# Predicted nanobody binding to a lipocalin-like domain

The target is a lipocalin-like domain-containing protein from *Streptomyces pathocidini*.

Target sequence: MMVLSAAQLVGTWTLETVTVTRPGSTITLRNPDVSGMLCYSPDHHLLAMIRLSKAPPAAGSFPLPEFIAYAGCAAISGDQIECRVQIGSDRALVGSVQTRMAVLRDHQLHLSTSYMESEAVLTWRKAAS

Starting nanobody, numbered straight along the chain: EVQLVESGGGLVQPGGSLRLSCAASGRTDSIGQVGWFRQAPGKGRELVASISWSGDSTYYPDSVEGRFTISRDNAKRMVYLQMNSLRAEDTAVYYCAAEDYSNRPGEVDYWGQGTQVTVSS

Computed backbone of the complex, before any changes:
């Protein structure tokens, strides 16, 4: 079983897809409806910027934000990445800990988070140097 | 926990105006978006206005754009919905709602009890 290492994460990644799964609903966004960059530095800092196209919200829901950005110190523990946010696009992000389950598969980094019966998965590909 | 309490509903004539208020209390430091949904008889809850906690971003569906304005007062922990040029189809129970950033983006985590708005001659 391969465990994600810091060395594998180091570098710049570009966002390919965002998939949000809820009971009875799955939505996948890709270019040009989503774009993003993620950078993990050798000194263990993570920077993420994500732009989503504006769309009508799902029934009973708020709209997704058009722009999400945050940066902070990040650590890898097993299959999890934890980022202590120092700078963020929204005040509620600053001081929070953003935790993602991380799987590296087929040259893509899958970062996911789950809450109750919902899941969000972002797929990233390492940027060409 | 966050509690949301609406006020300002009532009966109004077509073309009239109402201002709804929502008081937020409790642990509000993780609140993302706040806004207003409405539910007419026999229909689901429909978003009519939202505003980010910072106040920089608002959203309105086409059905109310130009007629409804959402605003907020952080010092008083209040959210307002100014409804102008009201029409009979605006008749509904209006709910204050809030998103919690510790959860999924876009999900409503807190609902108020609702306030009735009736537009009738």
């Amino acid at each position: 079983m391969m465990v994600l290492s810091a060395a594998q994460l180091v570098g710049t990644w570009t966002l390919e897809t965002v998939t949000v799964t809820r009971p009875g609903s799955t939505i996948t966004l890709r270019n040009p409806d989503v774009s993003g960059m993620l950078c993990y530095s050798p000194d263990h800092h993570l920077l993420a910027m994500i732009r989503l196209s504006k769309a009508p919200p799902a029934a009973g829901s708020f709209p997704l934000p058009e722009f999400i950005a945050y940066a902070g110190c990040a650590a890898i523990s097993g299959d999890q990445i934890e980022c202590r946010v120092q700078i963020g696009s929204d005040r509620a992000l600053v001081g929070s800990v953003q935790t993602r389950m991380a799987v590296l598969r087929d040259h893509q980094l899958h970062l996911s988070t789950s809450y109750m019966e919902s899941e969000a998965v972002l797929t990233w590909r390492k940027a060409a140097s | 926990e966050v509690q949301l309490v609406e006020s300002g509903g009532g009966l109004v004539q077509p073309g009239g105006s109402l201002r709804l208020s929502c008081a937020a209390s409790g642990r509000t430091d993780s609140i993302g978006q706040v806004g207003w949904f409405r539910q007419a008889p026999g229909k689901g809850r429909e978003l009519v206005a939202s505003i980010s906690w910072s106040g920089d971003s608002t959203y309105y569906p086409d059905s109310v754009e130009g007629r409804f304005t959402i605003s907020r007062d952080n010092a008083k922990r209040m959210v307002y919905l100014q409804m102008n040029s009201l029409r009979a189809e605006d008749t509904a129970v209006y709910y204050c709602a809030a998103e919690d950033y510790s959860n999924r983006p876009g999900e409503v985590d807190y609902w108020g009890q609702g306030t009735q708005v009736t537009v009738s001659s």

Everything that follows, structures and outcomes alike, was computed; nothing was measured at the bench.

## CDR1 and its partners in CDR3

Trial 1 combined D29V and G35I in CDR1 with G106V in CDR3, and the trio was predicted to impair binding relative to the first template, the starting design. All three substitutions brought in branched, nonpolar side chains, and D29V also removed a negative charge. Neither the template nor the variant had a dependable predicted placement on the target, so there were no contacts to explain the result. The starting design remained the template.

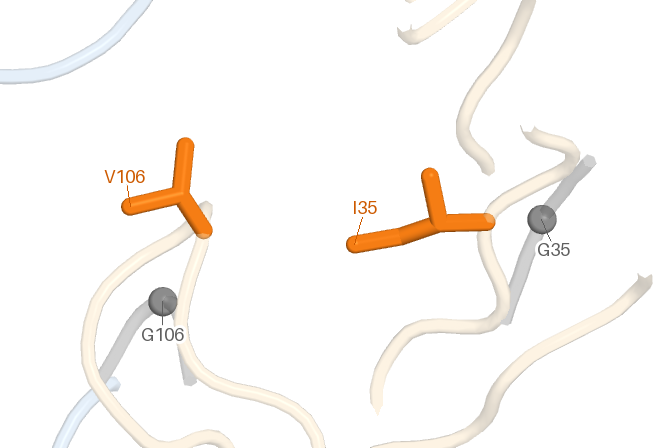
Close-up of G106V and G35I, the old binder laid onto the new pose, with old side chains gray, new ones orange and target residues blue; no target residue is close enough to be drawn. In every panel, a dashed line is a polar contact in that particular model; only those that persist from model to model count as bonds in the text.

Trial 2 tested a single substitution in CDR1, Q33F, and it ranked lower than the template. Glutamine is polar and can hydrogen-bond through its side chain; phenylalanine is aromatic and cannot. Whether that difference mattered is unclear, because the placement was unreliable both before and after. The template did not change.

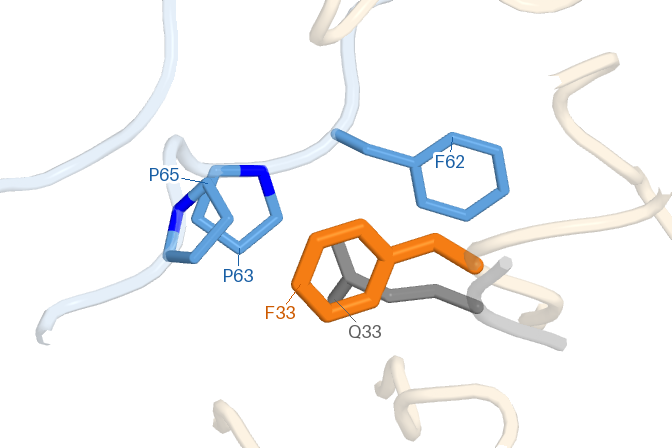
Close-up of Q33F, with the target's F62, P63 and P65 drawn.

Trial 3 joined G35N in CDR1 to N103D and G106Y in CDR3. The calculation disfavored the combination. It put a polar side chain at 35, a negative charge at 103 and a large aromatic ring at 106. With no trustworthy pose on either side of the comparison, the loss could not be assigned to any one of them, and the starting design was kept.

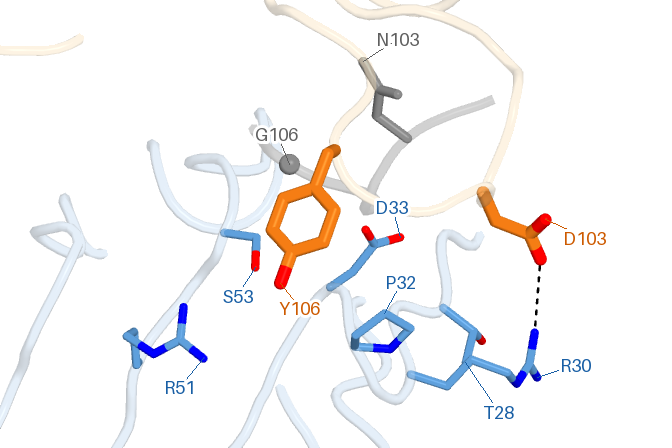
Close-up of G106Y and N103D, the old binder laid onto the new pose, with target residues including R30, D33 and R51 drawn.

## CDR2 and CDR3

Trial 4 was Y59Q, alone, in CDR2, and its predicted binding was weaker. The substitution gave up an aromatic ring for a smaller polar chain. That may have cost nonpolar contact, but the model did not place either version firmly enough to show it. The template stood.

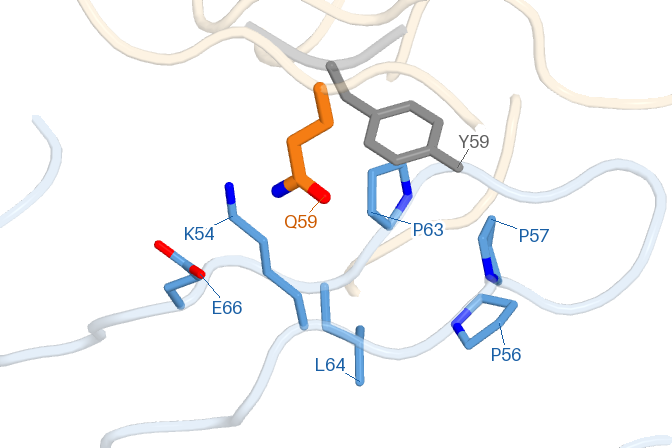
Close-up of Y59Q, with target residues including P56, P57 and P63 drawn.

Trial 5 moved to the later part of CDR3 with V108Y, which was inferior by the score. Tyrosine is much bulkier than valine and adds a hydroxyl group. Again no reliable contacts were available for either residue, so the cause stayed open and the template was retained.

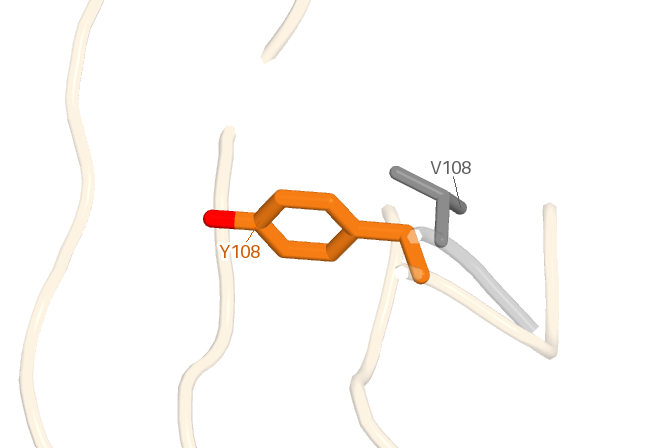
Close-up of V108Y, the old binder laid onto the new pose; no target residue is close enough to be drawn.

Trial 6 took G35V in CDR1, Y59I in CDR2 and E99K in CDR3 together, and the result ranked below the template. Position 59 lost its aromatic ring, as it had in Y59Q, while position 99 went from negative to positive. The three changes were not separated, and the uncertain placement offered no contacts to divide the blame. Nothing was carried forward.

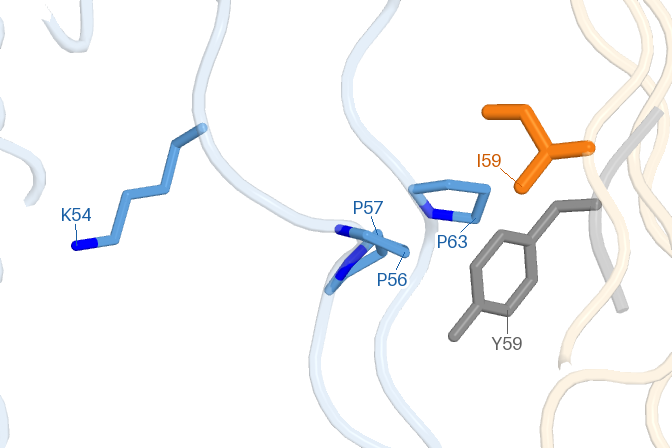
Close-up of Y59I, with the target's K54, P56, P57 and P63 drawn.

Trial 7 put S30D in CDR1, S50T in CDR2 and E99F in CDR3, and it too was predicted to impair binding. S50T was the mildest of the three, adding one methyl group; the other two altered charge, and E99F also added an aromatic ring. No contact was settled enough to explain the outcome, and the starting design stayed in place.

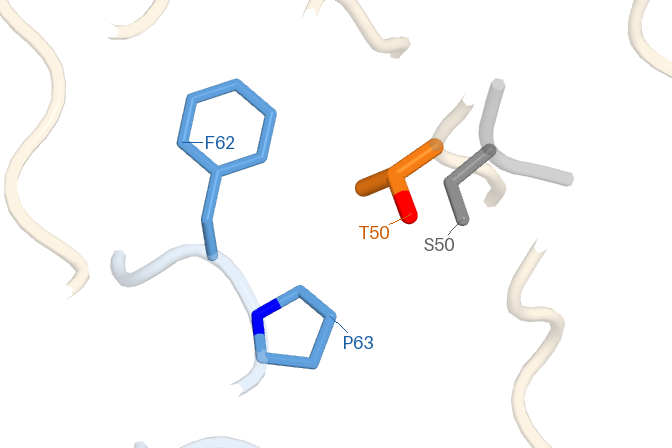
Close-up of S50T, with the target's F62 and P63 drawn.

Trial 8 paired G35Y in CDR1 with Y101V and N103R in CDR3. The set was disfavored by the calculation. An aromatic ring appeared at 35, another disappeared at 101, and 103 gained a positive charge. Without a dependable pose, the individual effects could not be told apart. The template was unchanged.

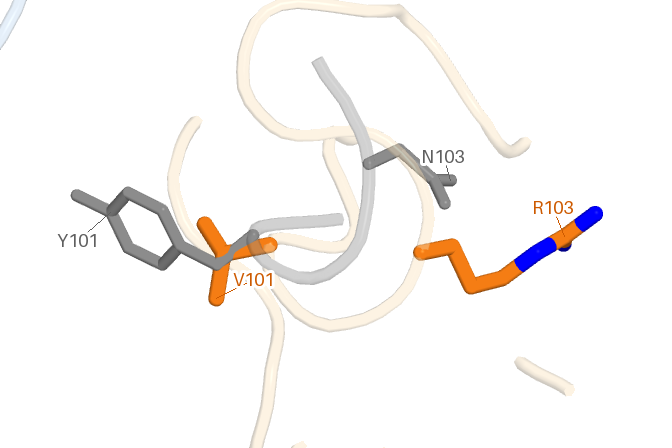
Close-up of Y101V and N103R, the old binder laid onto the new pose; no target residue is close enough to be drawn.

## The middle of CDR3

Trial 9 was R104F, a single substitution in the middle of CDR3, and it ranked far higher than the template. The arginine had no dependable placement. The phenylalanine did: it lay against the target's V20, T113, S114, Y115, S118, E119 and A120, much of that surface formed by strands. A plausible reason is that an aromatic ring suits the nonpolar parts of this patch better than a charged, flexible chain. R104F became part of the new template.

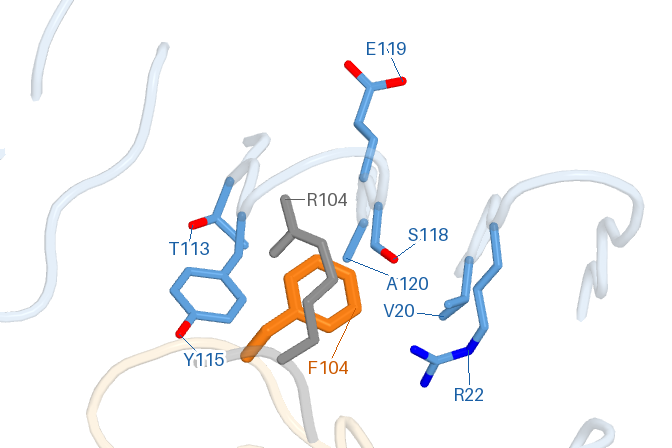
Close-up of R104F, with target residues including V20, T113, Y115 and A120 drawn.

## CDR1, CDR2 and CDR3 around the helix and the F62 loop

Trial 10 combined V34S in CDR1, W53Y in CDR2 and E99F in CDR3, and its predicted binding was weaker than the new template's. At 34, both residues only grazed the target's F62. W53 had rested on R91, in a helix, and Y53 touched R91 and A92. At 99, both the glutamate and the phenylalanine lay against F62. Elsewhere, Y101 gained an H-bond to D90, while N103 and D109 each lost one to Y115. Those two lost bonds may account for the drop, though which substitution disturbed them is unknown. The template with F104 was kept.

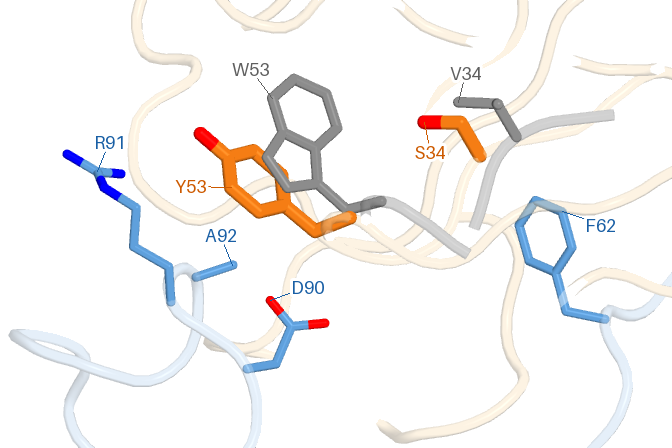
Close-up of W53Y and V34S, with the target's F62, D90, R91 and A92 drawn.

Trial 11 brought together S30R in CDR1, S54D in CDR2 and G106R in CDR3, and the combination was superior by the score. S54 had made no lasting contact, whereas D54 formed a salt bridge with the target's R91. Residue 30 merely brushed A92 both before and after. G106 had shared a backbone-backbone H-bond with F62; R106 instead lay against P65. F104 also shifted, losing V20 and Y115 but reaching R100 and L122, and S102 gained a backbone H-bond to Q98. The clearest likely contributor is the pairing of opposite charges at D54 and R91, but the three substitutions were never tested apart. All three joined the template.

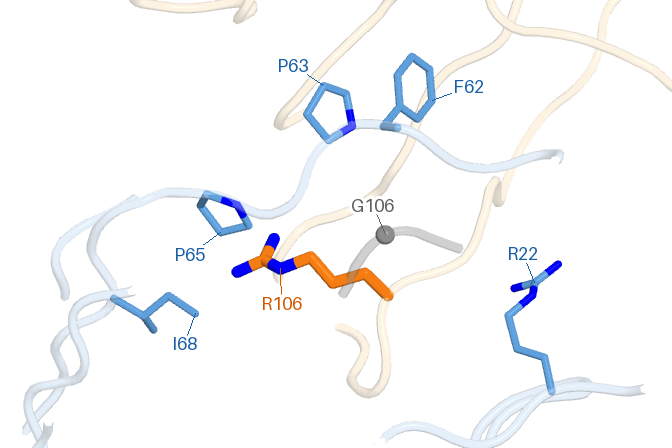
Close-up of G106R, with target residues including R22, F62, P63 and P65 drawn.

## CDR3 against the strands, and CDR1 beside F62

Trial 12 tested N103L in CDR3, and it ranked lower. N103 had made an H-bond to the target's Y115 and rested against it. L103 turned to I68, Y70, L93 and Q98 instead, a largely nonpolar set. Y101 picked up contacts with D90 and L93, but Q33 lost its H-bond to the backbone of P63 and S102 its backbone H-bond to Q98. Leucine's side chain cannot hydrogen-bond, so the new nonpolar contact probably did not make up for the polar ones lost. N103 stayed.

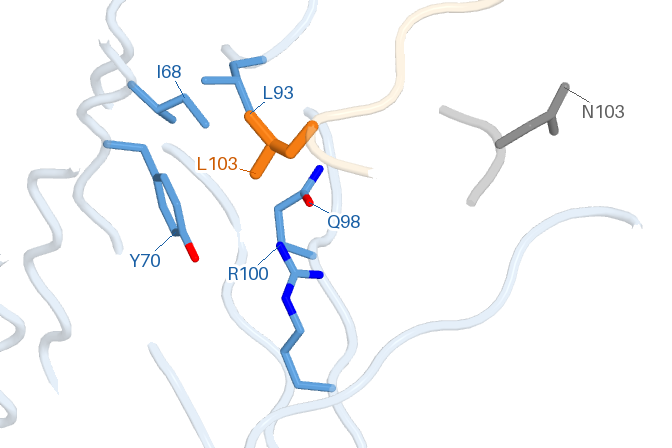
Close-up of N103L, the old binder laid onto the new pose, with target residues including I68, Y70, L93 and Q98 drawn.

Trial 13 was V34M in CDR1, and the calculation put it level with the template. Both side chains are nonpolar, and both made only slight contact with F62, which fits the small effect. W53 came to rest on R91, and I31 and T58 gained backbone H-bonds to R91 and K54, with no visible gain in the predicted ranking. The template was left alone.

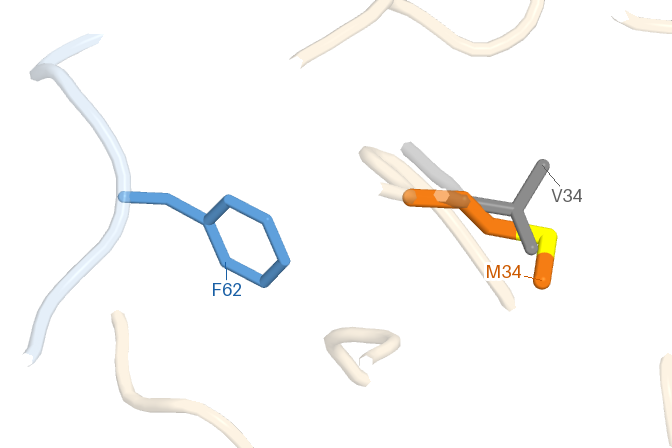
Close-up of V34M, with the target's F62 drawn.

Trial 14 changed P105G, next to F104 in CDR3, and predicted binding was far weaker. P105 had lain across T113, S114, Y115, S118, E119 and A120. G105 came only marginally near V20, R22 and S61. R106 did gain contacts with F62 and L64, but A97 lost F62, and the H-bonds from S102 to Q98 and from N103 to Y115 disappeared. Glycine has no side chain with which to cover the surface that proline had covered, which is the likeliest reason. P105 was retained.

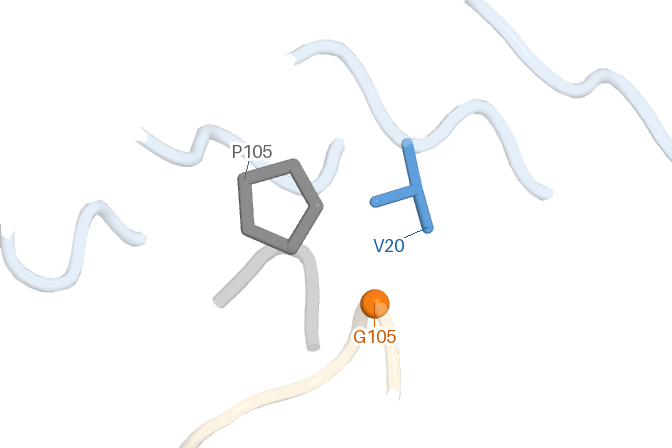
Close-up of P105G, the old binder laid onto the new pose, with the target's V20 drawn.

Trial 15 made the substitution D100N in CDR3, and the score barely distinguished it from the template. Neither residue held a lasting contact with the target, so removing this negative charge plausibly mattered little. R30 gained H-bonds to the backbones of A92 and V94, yet the predicted ranking did not move. The template carried on as before.

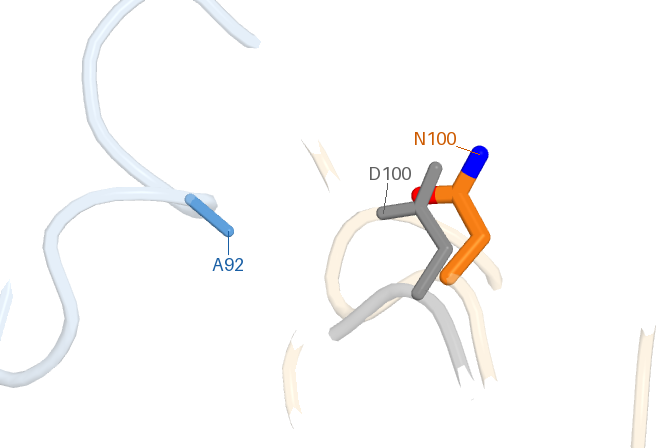
Close-up of D100N, with the target's A92 drawn.

Trial 16 set Q33E and V34M in CDR1 alongside P105G in CDR3, and the trio was predicted to impair binding severely. E33 kept F62 but lost P63, including the H-bond to its backbone. M34 still made only slight contact with F62. G105 gave up proline's broad contact for a backbone H-bond to R22. Since P105G alone had brought a similarly large loss and V34M alone almost none, the missing proline side chain probably explains much of this result; the share due to Q33E remains unknown. The template was not altered.

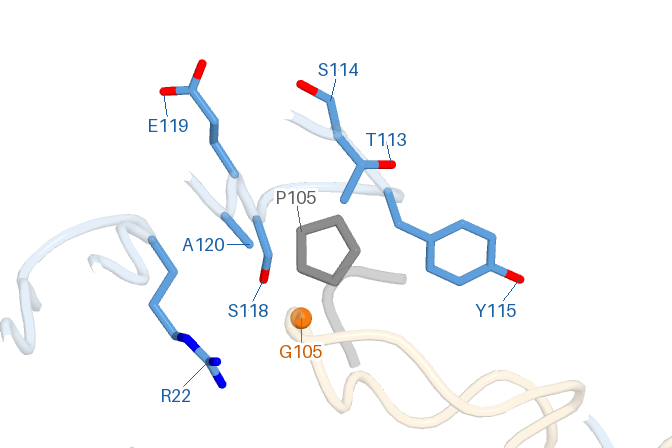
Close-up of P105G, with target residues including R22, T113, Y115 and E119 drawn.

Trial 17 returned to CDR1 with G35N, alone, and it ranked far below the template. G35 had only skimmed F62, and N35 only skimmed A59, so the direct contacts say little. The neighbors changed more: Q33 lost F62 and its H-bond to the backbone of P63, and F37, in the framework, also lost F62. A side chain where glycine had none may have crowded this region. G35 was kept.

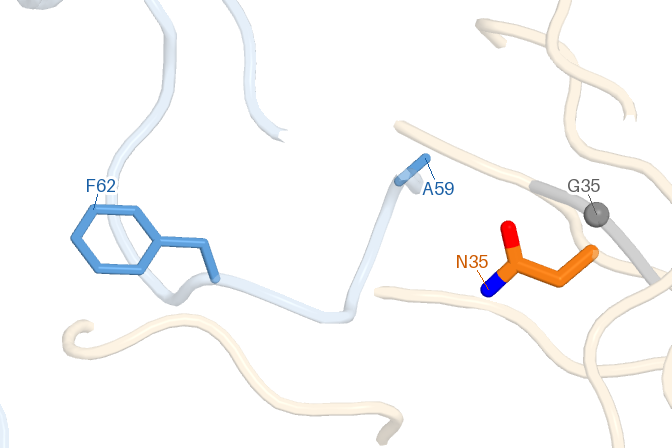
Close-up of G35N, with the target's A59 and F62 drawn.

The best design overall was therefore the one from trial 11, carrying S30R, S54D, R104F and G106R. It ranked far higher than the starting design, and its predicted interface was held with moderate confidence.

Final nanobody: EVQLVESGGGLVQPGGSLRLSCAASGRTDRIGQVGWFRQAPGKGRELVASISWDGDSTYYPDSVEGRFTISRDNAKRMVYLQMNSLRAEDTAVYYCAAEDYSNFPREVDYWGQGTQVTVSS

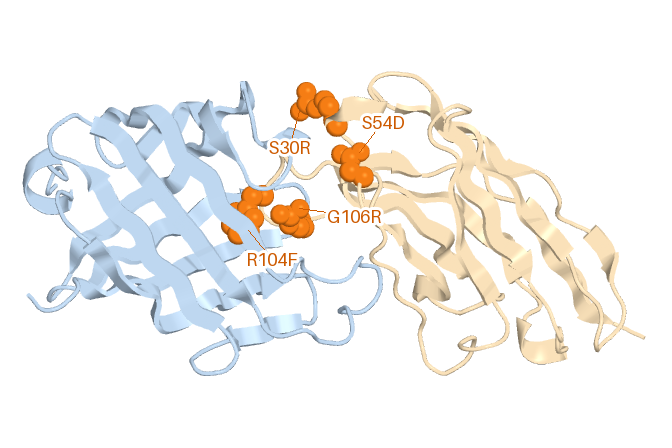
The whole final complex, with the target pale blue, the binder pale orange and the side chains that differ from the start shown as orange spheres.

## What this target wants from a binder

The predictions favored a CDR3 that covers the strand surface around T113, Y115 and A120 with nonpolar side chains. Position 104 wanted an aromatic residue rather than arginine; in the final model, F104 touched R100, T113, A120 and L122. Position 105 wanted proline, and glycine there was best avoided.

Beside them, polar groups mattered too. N103 was favored over leucine, probably for its H-bond to Y115. E107 formed a salt bridge with R22 and D109 an H-bond to Y115; neither was varied, so keeping them is a sensible precaution rather than a tested rule.

The target's F62 loop met a mixed surface: Q33, F37, L47, S50, A97, E99 and V108 all touched F62. Q33 also bonded to the backbone of P63, and phenylalanine at 33 was disfavored, though before any reliable pose existed. Glycine was preferred at 35: asparagine alone was predicted to be very costly, and every set containing a larger residue there also ranked lower. Y59, which met P57 and P63, was favored over glutamine. Valine at 108 was favored over tyrosine.

Near the helix, an acidic residue at 54 could pair with R91. That advice, like arginine at 30 and 106, rests on one combined trial, so their separate values are unknown. Valine and methionine were nearly interchangeable at 34, as were aspartate and asparagine at 100, which makes these less promising places to seek a large predicted gain.